Our target is a BFN domain-containing protein from Bacillota, possibly just one domain of it: MRISLLSIEGKTYPLVFSLNAAEQIEDEYIPVTKMVDCLLEPEKFKKNSISLVKDIVYIMICEGIRYCTRKEIKQQDGKELILDIPDKESLYEDIGYEDSGILTEAMYSTLVKSKKKESTTK

Our starting binder is a nanobody of 118 residues: QGQLVESGGGLVQPGGSLRLSCADAGDISKAFFMAWYRQAPGKERELVARILIESSIYQADFVKGRFTISRDNAKSTLYLQMNSLKPEDTAMYYCARIDFGWYGELYWGQGTRVTVSA

Modelled complex:
């Protein structure tokens, strides 16, 4: 399973798009097949809320922490990983509105890493 | 704020070819995606093709196989190679860039005019 990294104020979190993450996202939020579309065409999704991206990224972080704990992965790319599941509200308190790109990029990168390297449209 | 400058438009006969260019003063290697849109007189602006940060490509059905989007990161330039041009391809062609963010930071160029007529 491939791991993405998200660093917030010097703390590095692992992100994974596991089958469990996909199931939780579909049950509570949006179809997995629409996740990239909401980043690419926000006007078609009635202005995807900030909370949708925050919730999806949080699910990916929680699954990344569970994966790394189970596999005993304590660091990646020379960075020590946070392996305690963070409180969702506290996780984002140090991210300003202007830094929102780190979350949308982390979400996209985590999705792309879970797929094969095929770039062909439809 | 980014600046996009299109060029390469002009008058061409049906069946002809043009290559559009879009110079970006910013670093295009960091864009979430770049795209070409077009707008014919009296119509809505429509997506022609887009290329994502990992180089995956989408093309609209109406240009299938005739247009090719590409980019040169070293020159900070996006291209649209347009072959087998038809009169219905007559439009203003716009370069667009979206950066990562909540609603995407969408930037437009001023456009370049393409006219396809006998």
């Amino acid at each position: 399973m491939r791991i993405s990294l998200l660093s917030i104020e010097g703390k590095t979190y692992p992100l994974v798009f596991s089958l469990n993450a996909a199931e939780q996202i579909e049950d509570e939020y949006i179809p997995v097949t629409k996740m990239v579309d909401c980043l690419l065409e926000p006007e078609k999704f009635k202005k995807n809320s900030i909370s949708l991206v925050k919730d999806i990224v949080y699910i990916m972080i929680c699954e990344g922490i569970r994966y790394c704990t189970r596999k005993e992965i304590k660091q990646q790319d020379g960075k020590e990983l946070i392996l305690d599941i963070p409180d969702k509200e506290s996780l984002y308190e140090d991210i300003g509105y202007e830094d929102s790109g780190i979350l949308t990029e982390a979400m996209y990168s985590t999705l792309v890493k879970s797929k094969k390297k095929e770039s062909t449209t439809k | 704020q980014g600046q996009l400058v299109e060029s390469g438009g002009g008058l061409v006969q049906p069946g002809g070819s043009l290559r559009l260019s879009c110079a970006d003063a910013g670093d295009i290697s960091k864009a979430f995606f770049m795209a070409w849109y077009r707008q014919a007189p009296g119509k809505e602006r429509e997506l022609v093709a887009r290329i994502l940060i990992e180089s995956s490509i989408y093309q609209a059905d109406f240009v299938k196989g005739r247009f090719t989007i590409s980019r040169d990161n070293a020159k900070s330039t996006l291209y649209l190679q347009m072959n087998s041009l038809k009169p219905e391809d007559t439009a203003m062609y716009y370069c667009a860039r979206i950066d990562f963010g909540w609603y995407g930071e969408l930037y437009w160029g001023q456009g370049t005019r393409v006219t396809v007529s006998a």

The site is mostly helical. It takes in the target's stretch from Leu39 to Glu43, a patch around Ile50 and Val53, and a helical face running from Ser100 to Tyr108. Residues are numbered sequentially along each chain, with no antibody numbering scheme. Every structure and every binding outcome we discuss is computed rather than measured.

We begin in the binder's CDR2, where the Tyr58 to Phe change is predicted to be neutral for binding. The tyrosine rests against the target's Thr121 and Lys122, whereas phenylalanine, lacking the hydroxyl, finds no lasting partner. That contact with the end of the target chain probably contributes little, and we keep the starting design.

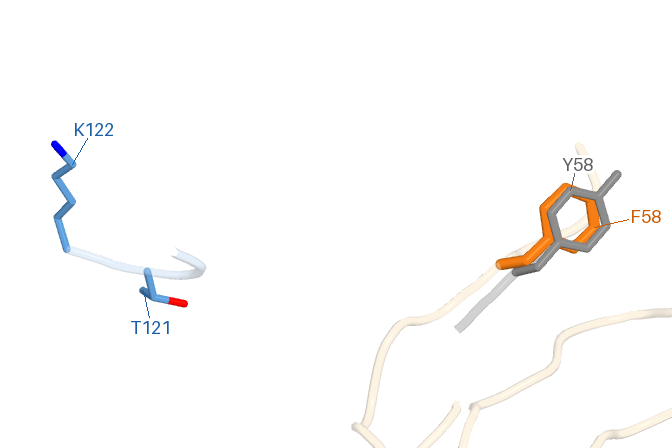
Tyr58 to Phe, with the old side chain in gray, the new one in orange, and target residues Thr121 and Lys122 in blue. The close-ups each come from a single predicted structure, whose polar contacts are dashed; a bond that most other predictions lack is treated as absent in the text.

In the presence of Phe100 to Leu, in CDR3, predicted binding appears diminished. The phenylalanine ring lies across the target's Gly101, Thr104, Glu105 and Tyr108, and with leucine the binder cannot be placed reliably. Hydrophobic character alone may be too little here. Phe100 stays.

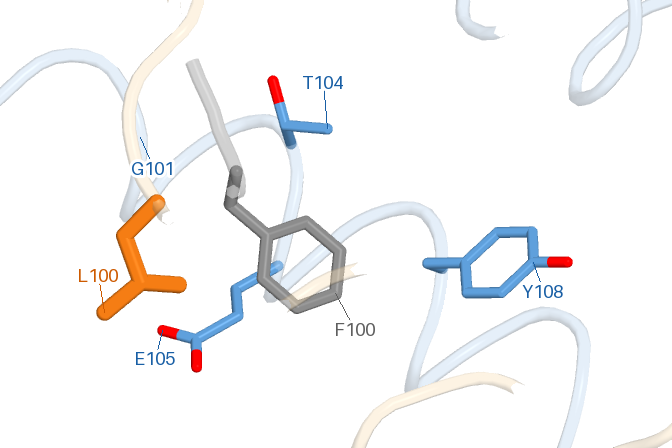
Phe100 to Leu, beside the target's Gly101, Thr104, Glu105 and Tyr108.

Once Phe32 to Met is introduced in CDR1, the nanobody is expected to bind neither more tightly nor more weakly. Methionine keeps the ring's contacts with the target's Leu39 and Leu40 but loses Tyr108, as does the binder's Leu52. A flexible nonpolar chain seems an adequate substitute, but we do not carry it forward.

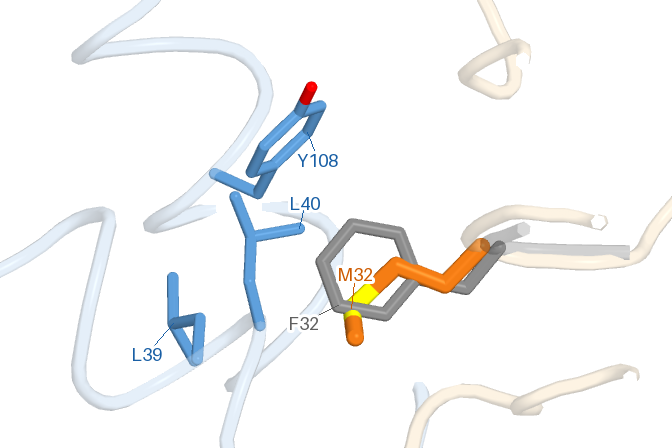
Phe32 to Met, with the target's Leu39, Leu40 and Tyr108.

With Ser56 to Tyr, in CDR2, the binder's modelled hold on the target loosens. Serine only grazes the target's Tyr108, and the tyrosine design gives no trustworthy arrangement of the complex. A bulky ring may be hard to accommodate, though we have no contacts to confirm that. We keep serine.

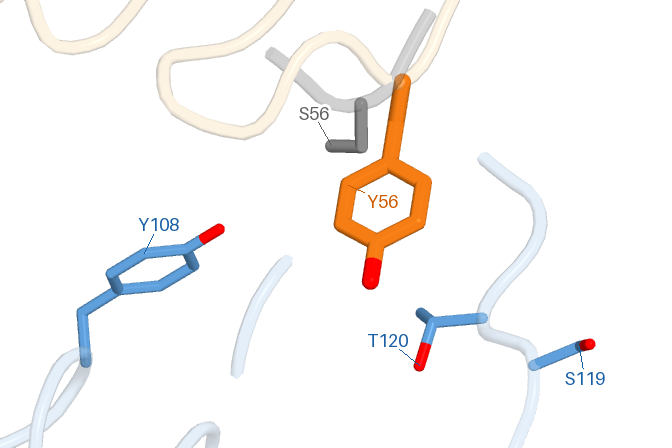
Ser56 to Tyr, with the target's Tyr108, Ser119 and Thr120.

Changing Ile98 to Arg, in CDR3, greatly strengthens predicted binding. Isoleucine hardly reaches the target's Leu40. Arginine donates a hydrogen bond to that residue's backbone, lies against Pro42 and forms a salt bridge with Glu43. Its length and positive tip plausibly suit a stretch offering both a backbone carbonyl and an acid. This becomes the best design so far.

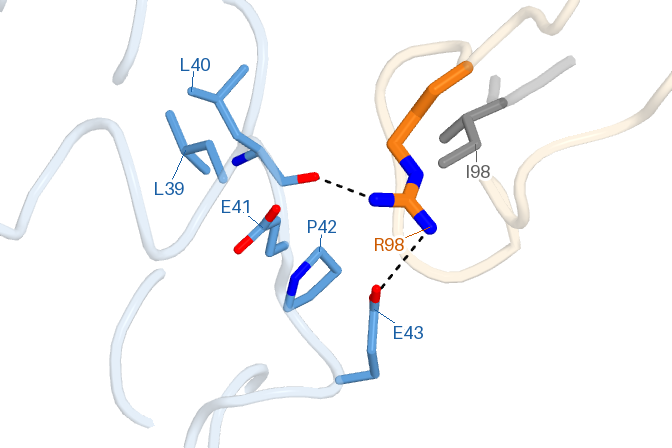
Ile98 to Arg, alongside the target's stretch from Leu39 to Glu43.

On that background, the Phe32 to Leu change is predicted to help binding. Phenylalanine touches the target's Leu39, Leu40 and Tyr108, while leucine here touches Leu40 and Tyr108. The contacts alone do not explain the gain, although a compact, branched chain may fit this nonpolar patch more comfortably. We carry Leu32 forward with Arg98.

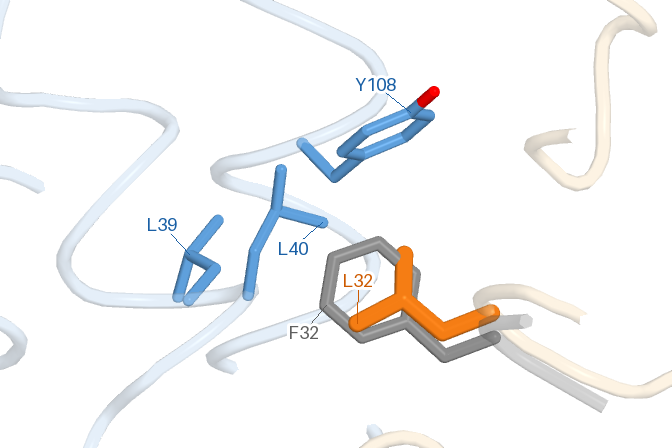
Phe32 to Leu, beside the target's Leu39, Leu40 and Tyr108.

In the presence of Leu32 to Val, modelled binding appears diminished. Where leucine sits against the target's Leu40 and Tyr108, valine merely brushes Leu40. It is a carbon shorter and probably lacks the reach. The binder's Trp102 gains a hydrogen bond to the target's Ser100, apparently without making up the loss, so leucine stays.

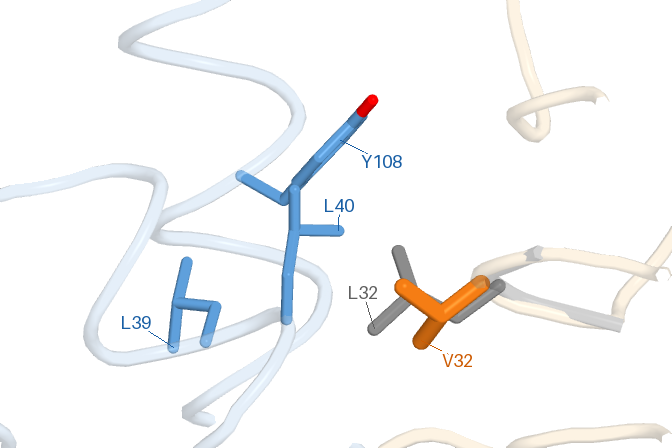
Leu32 to Val, with the target's Leu39, Leu40 and Tyr108.

Once Trp102 to Ile is introduced in CDR3, the nanobody becomes a tighter binder in the prediction. Tryptophan contacts the target's Ile50, Val53, Tyr97, Ser100, Leu103 and Thr104, and hydrogen bonds to the backbone of Tyr97. Isoleucine settles against Ser49, Ile50, Val53 and Ser100, preserving the hydrogen bond from the binder's backbone to Ser100. Since it gives up contacts, we might infer that its shape suits this hydrophobic patch better. Ile102 joins Arg98 and Leu32 in the best design so far.

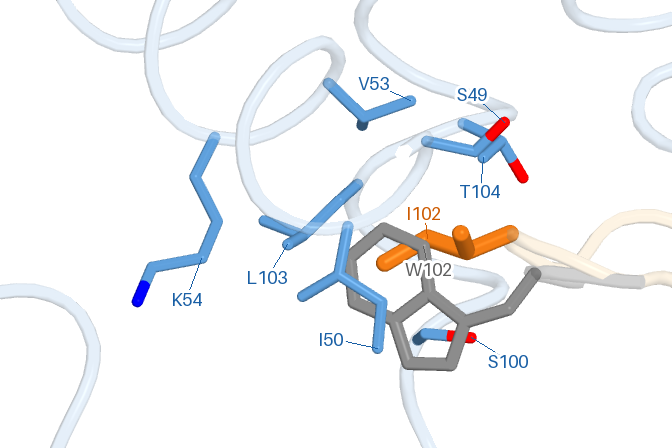
Trp102 to Ile, among the target's Ser49, Ile50, Val53, Ser100, Leu103 and Thr104.

With Phe100 to Asp, the binder's predicted hold loosens sharply. We remove the ring that covers the target helix from Gly101 to Tyr108, and no dependable binding geometry emerges. A short acid offers little nonpolar surface and may also be repelled by the target's Glu105. The change is dropped.

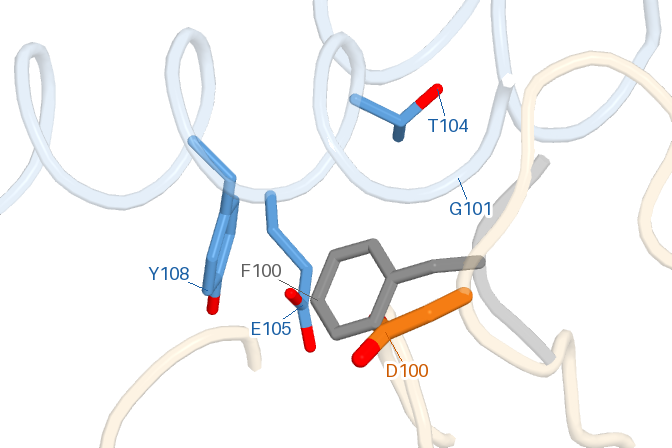
Phe100 to Asp, with the target's Gly101, Thr104, Glu105 and Tyr108.

Changing Glu54 to Asp, in CDR2, leaves computed binding essentially unchanged. Either acid hydrogen bonds to the target's Tyr108 and leans on both Tyr108 and Val112, so the shorter chain seems able to do the same job. The binder's Leu52 also picks up contact with Tyr108, to no evident benefit. We retain Glu54.

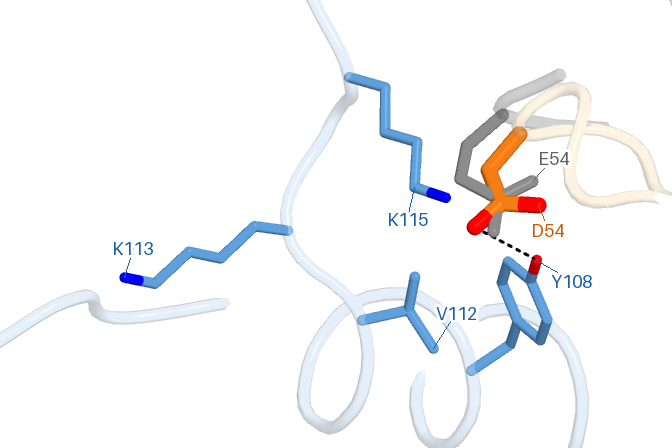
Glu54 to Asp, with the target's Tyr108, Val112, Lys113 and Lys115.

The Phe100 to Arg change is predicted to hurt binding badly. Arginine forms a salt bridge with the target's Glu105 but gives up the ring's contacts with Gly101, Thr104 and Tyr108. Elsewhere, the binder's Leu32 leaves the target's Leu39 and Tyr108, and the binder's Arg50 loses its salt bridge to Glu41. The new charge pair seems a poor trade, even with added CDR2 contacts to Tyr108, and we keep phenylalanine.

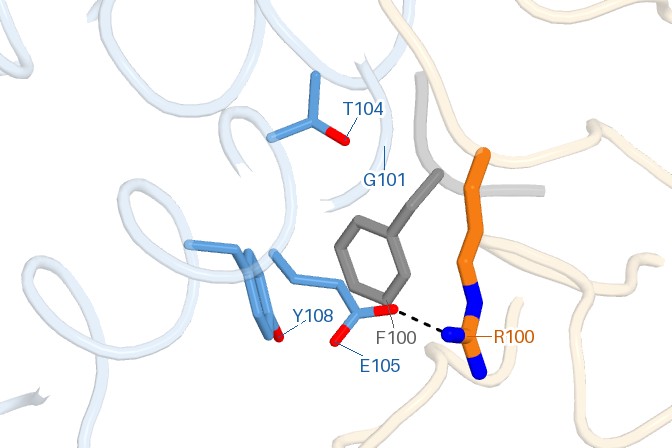
Phe100 to Arg, beside the target's Gly101, Thr104, Glu105 and Tyr108.

In the presence of Leu32 to Val, now alongside Ile102, predicted binding again appears diminished. In this background leucine meets the target's Leu39, Leu40 and Tyr108, while valine only skims Leu39 and Leu40. The binder's Tyr103 also shifts from the target's Pro42 to Lys46 and Tyr97. The same result in both backgrounds supports the idea that valine is too short, and Leu32 remains.

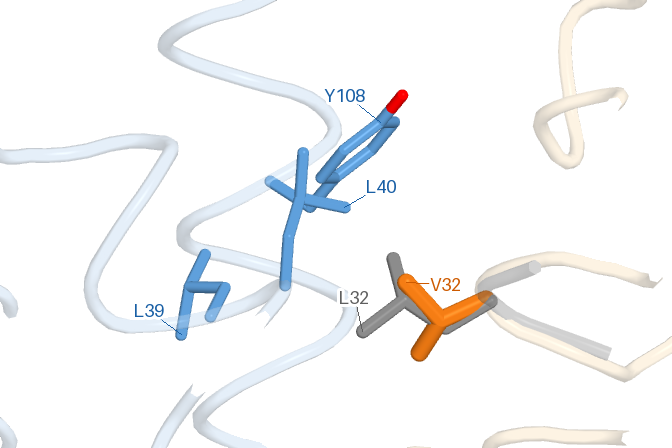
Leu32 to Val, shown with target residues Leu39, Leu40 and Tyr108.

Once Gly101 to Asp is introduced in the binder's CDR3, we have a weaker predicted binder. Glycine's backbone hydrogen bonds to the target's Thr104. Aspartate loses that bond and makes only glancing contact with the target's Glu98, Ser100, Gly101 and Thr104, while the backbone of the binder's Phe100 bonds to Thr104 instead. The loop seems to rearrange around a side chain that offers little in return, so we keep glycine.

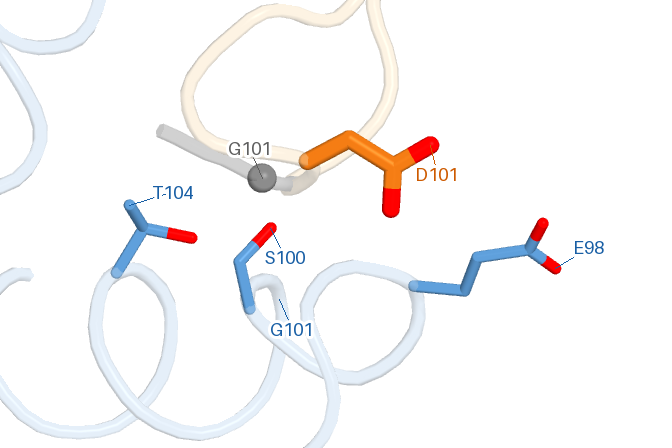
The binder's Gly101 to Asp, with the target's Glu98, Ser100, Gly101 and Thr104.

With Phe100 to Gly, the computed hold on the target becomes far looser. No side chain remains to cover the target's Gly101, Thr104, Glu105 and Tyr108, and the binder's position becomes uncertain. Lost packing and a floppier loop could both contribute. We set this design aside.

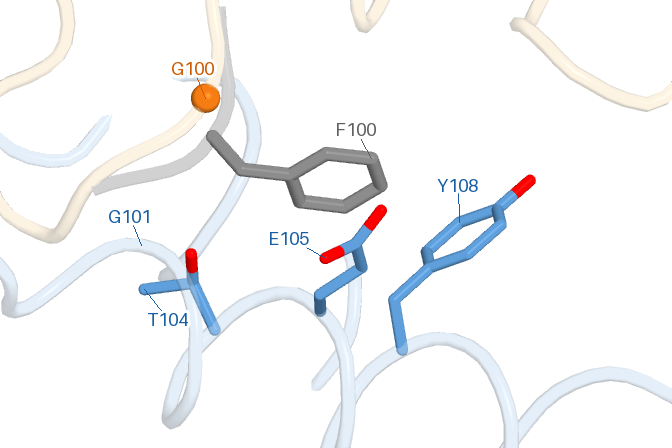
Phe100 to Gly, with the target's Gly101, Thr104, Glu105 and Tyr108.

Changing Phe100 to Glu greatly weakens modelled binding. Of the ring's partners on the target, glutamate retains only Glu105, which puts negative charges close together. The binder's Leu32 also loses touch with the target's Leu39. Repulsion probably adds to the cost of removing the ring, and the change is not kept.

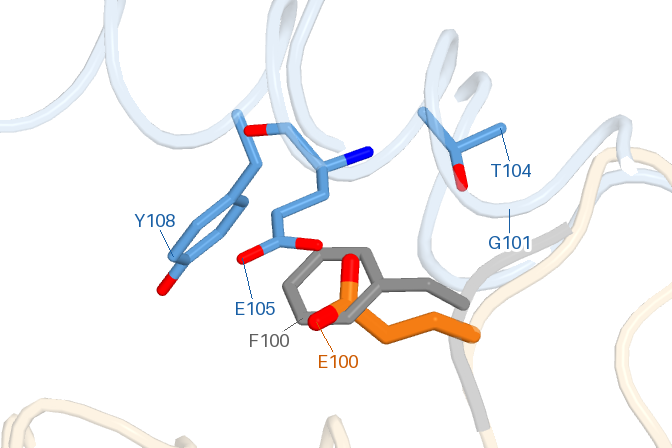
Phe100 to Glu, beside the target's Gly101, Thr104, Glu105 and Tyr108.

The Leu32 to Trp change is expected to hurt binding. Tryptophan keeps leucine's contacts with the target's Leu39, Leu40 and Tyr108 and extends to Thr104, but the binder's Ile53 comes away from Tyr108. The large indole may disturb its neighbours, so touching more of the target need not mean a better fit. We stay with leucine.

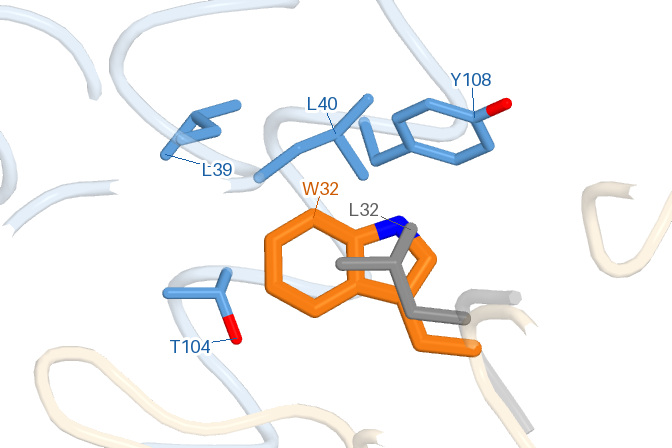
Leu32 to Trp, among the target's Leu39, Leu40, Thr104 and Tyr108.

In the presence of Phe33 to Val, in CDR1, predicted binding appears unaffected. Both side chains rest on the target's Leu40, suggesting that a ring is optional here. Elsewhere, the binder's Arg50 gains a salt bridge to the target's Asp37, and its Leu52 and Arg98 gain contact with the target's Tyr108 and Leu40, respectively. With no net advantage, Phe33 stays.

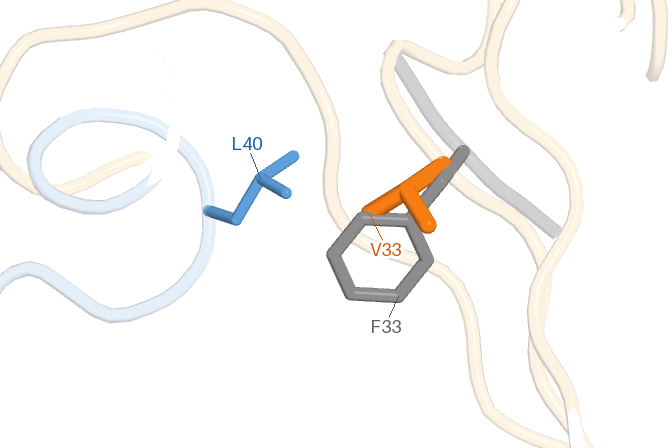
Phe33 to Val, next to the target's Leu40.

Once Phe100 to Leu is introduced, this time alongside Leu32, Arg98 and Ile102, the nanobody is predicted to be a much weaker binder. Leucine reaches the target's Glu105 but misses Gly101, Thr104 and Tyr108. It apparently cannot span the helix as the flat ring does, and a new contact between the binder's Leu52 and the target's Tyr108 does not rescue it. Phe100 is retained.

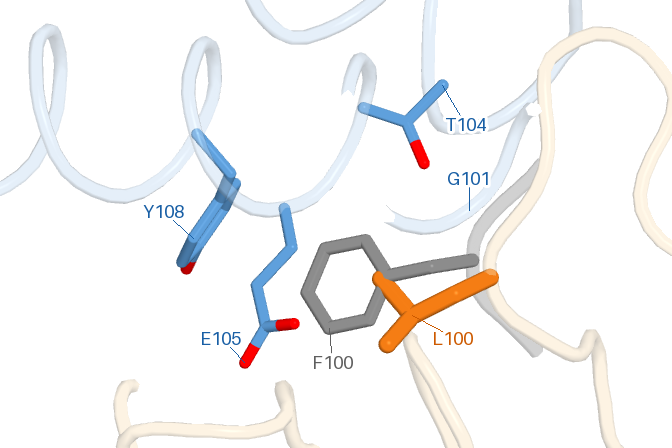
Phe100 to Leu, shown with target residues Gly101, Thr104, Glu105 and Tyr108.

The best design overall therefore carries Phe32 to Leu, Ile98 to Arg and Trp102 to Ile. It is predicted to bind far better than the start, and its interface is modelled with confidence.

Here is its sequence: QGQLVESGGGLVQPGGSLRLSCADAGDISKALFMAWYRQAPGKERELVARILIESSIYQADFVKGRFTISRDNAKSTLYLQMNSLKPEDTAMYYCARRDFGIYGELYWGQGTRVTVSA

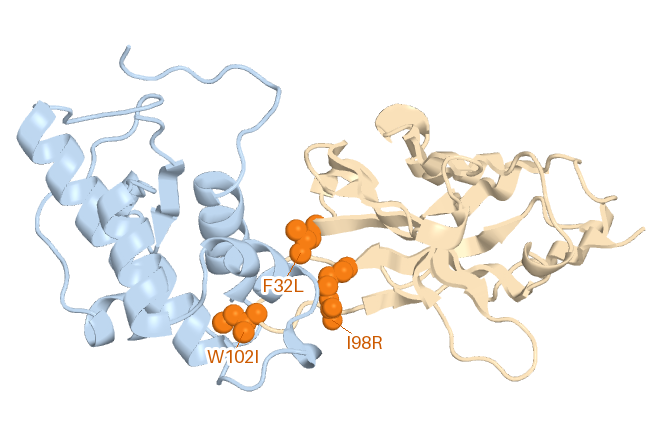
The whole final complex, with the target in pale blue, the binder in pale orange, and the side chains that differ from the start as orange spheres.

So what does this target want from a binder? The predictions favor an interface carried mainly by CDR3. They favor arginine at position 98, reaching the target's Leu40 backbone and Glu43, and phenylalanine at 100, lying across the helix from Gly101 to Tyr108. In the same loop, they prefer glycine to aspartate at 101, and isoleucine to tryptophan at 102, against the target's Ile50 and Val53. In CDR1, they favor a medium-sized, branched hydrophobic residue, leucine, at 32, facing the target's Leu39, Leu40 and Tyr108.

Binder positions 33, 54 and 58 look more forgiving, at least toward the single alternative seen at each. The predictions argue against tyrosine at 56, and against going as short as valine or as bulky as tryptophan at 32. Above all, they favor keeping the ring at 100, where every replacement we have seen, whether tiny, aliphatic, acidic or basic, weakens computed binding.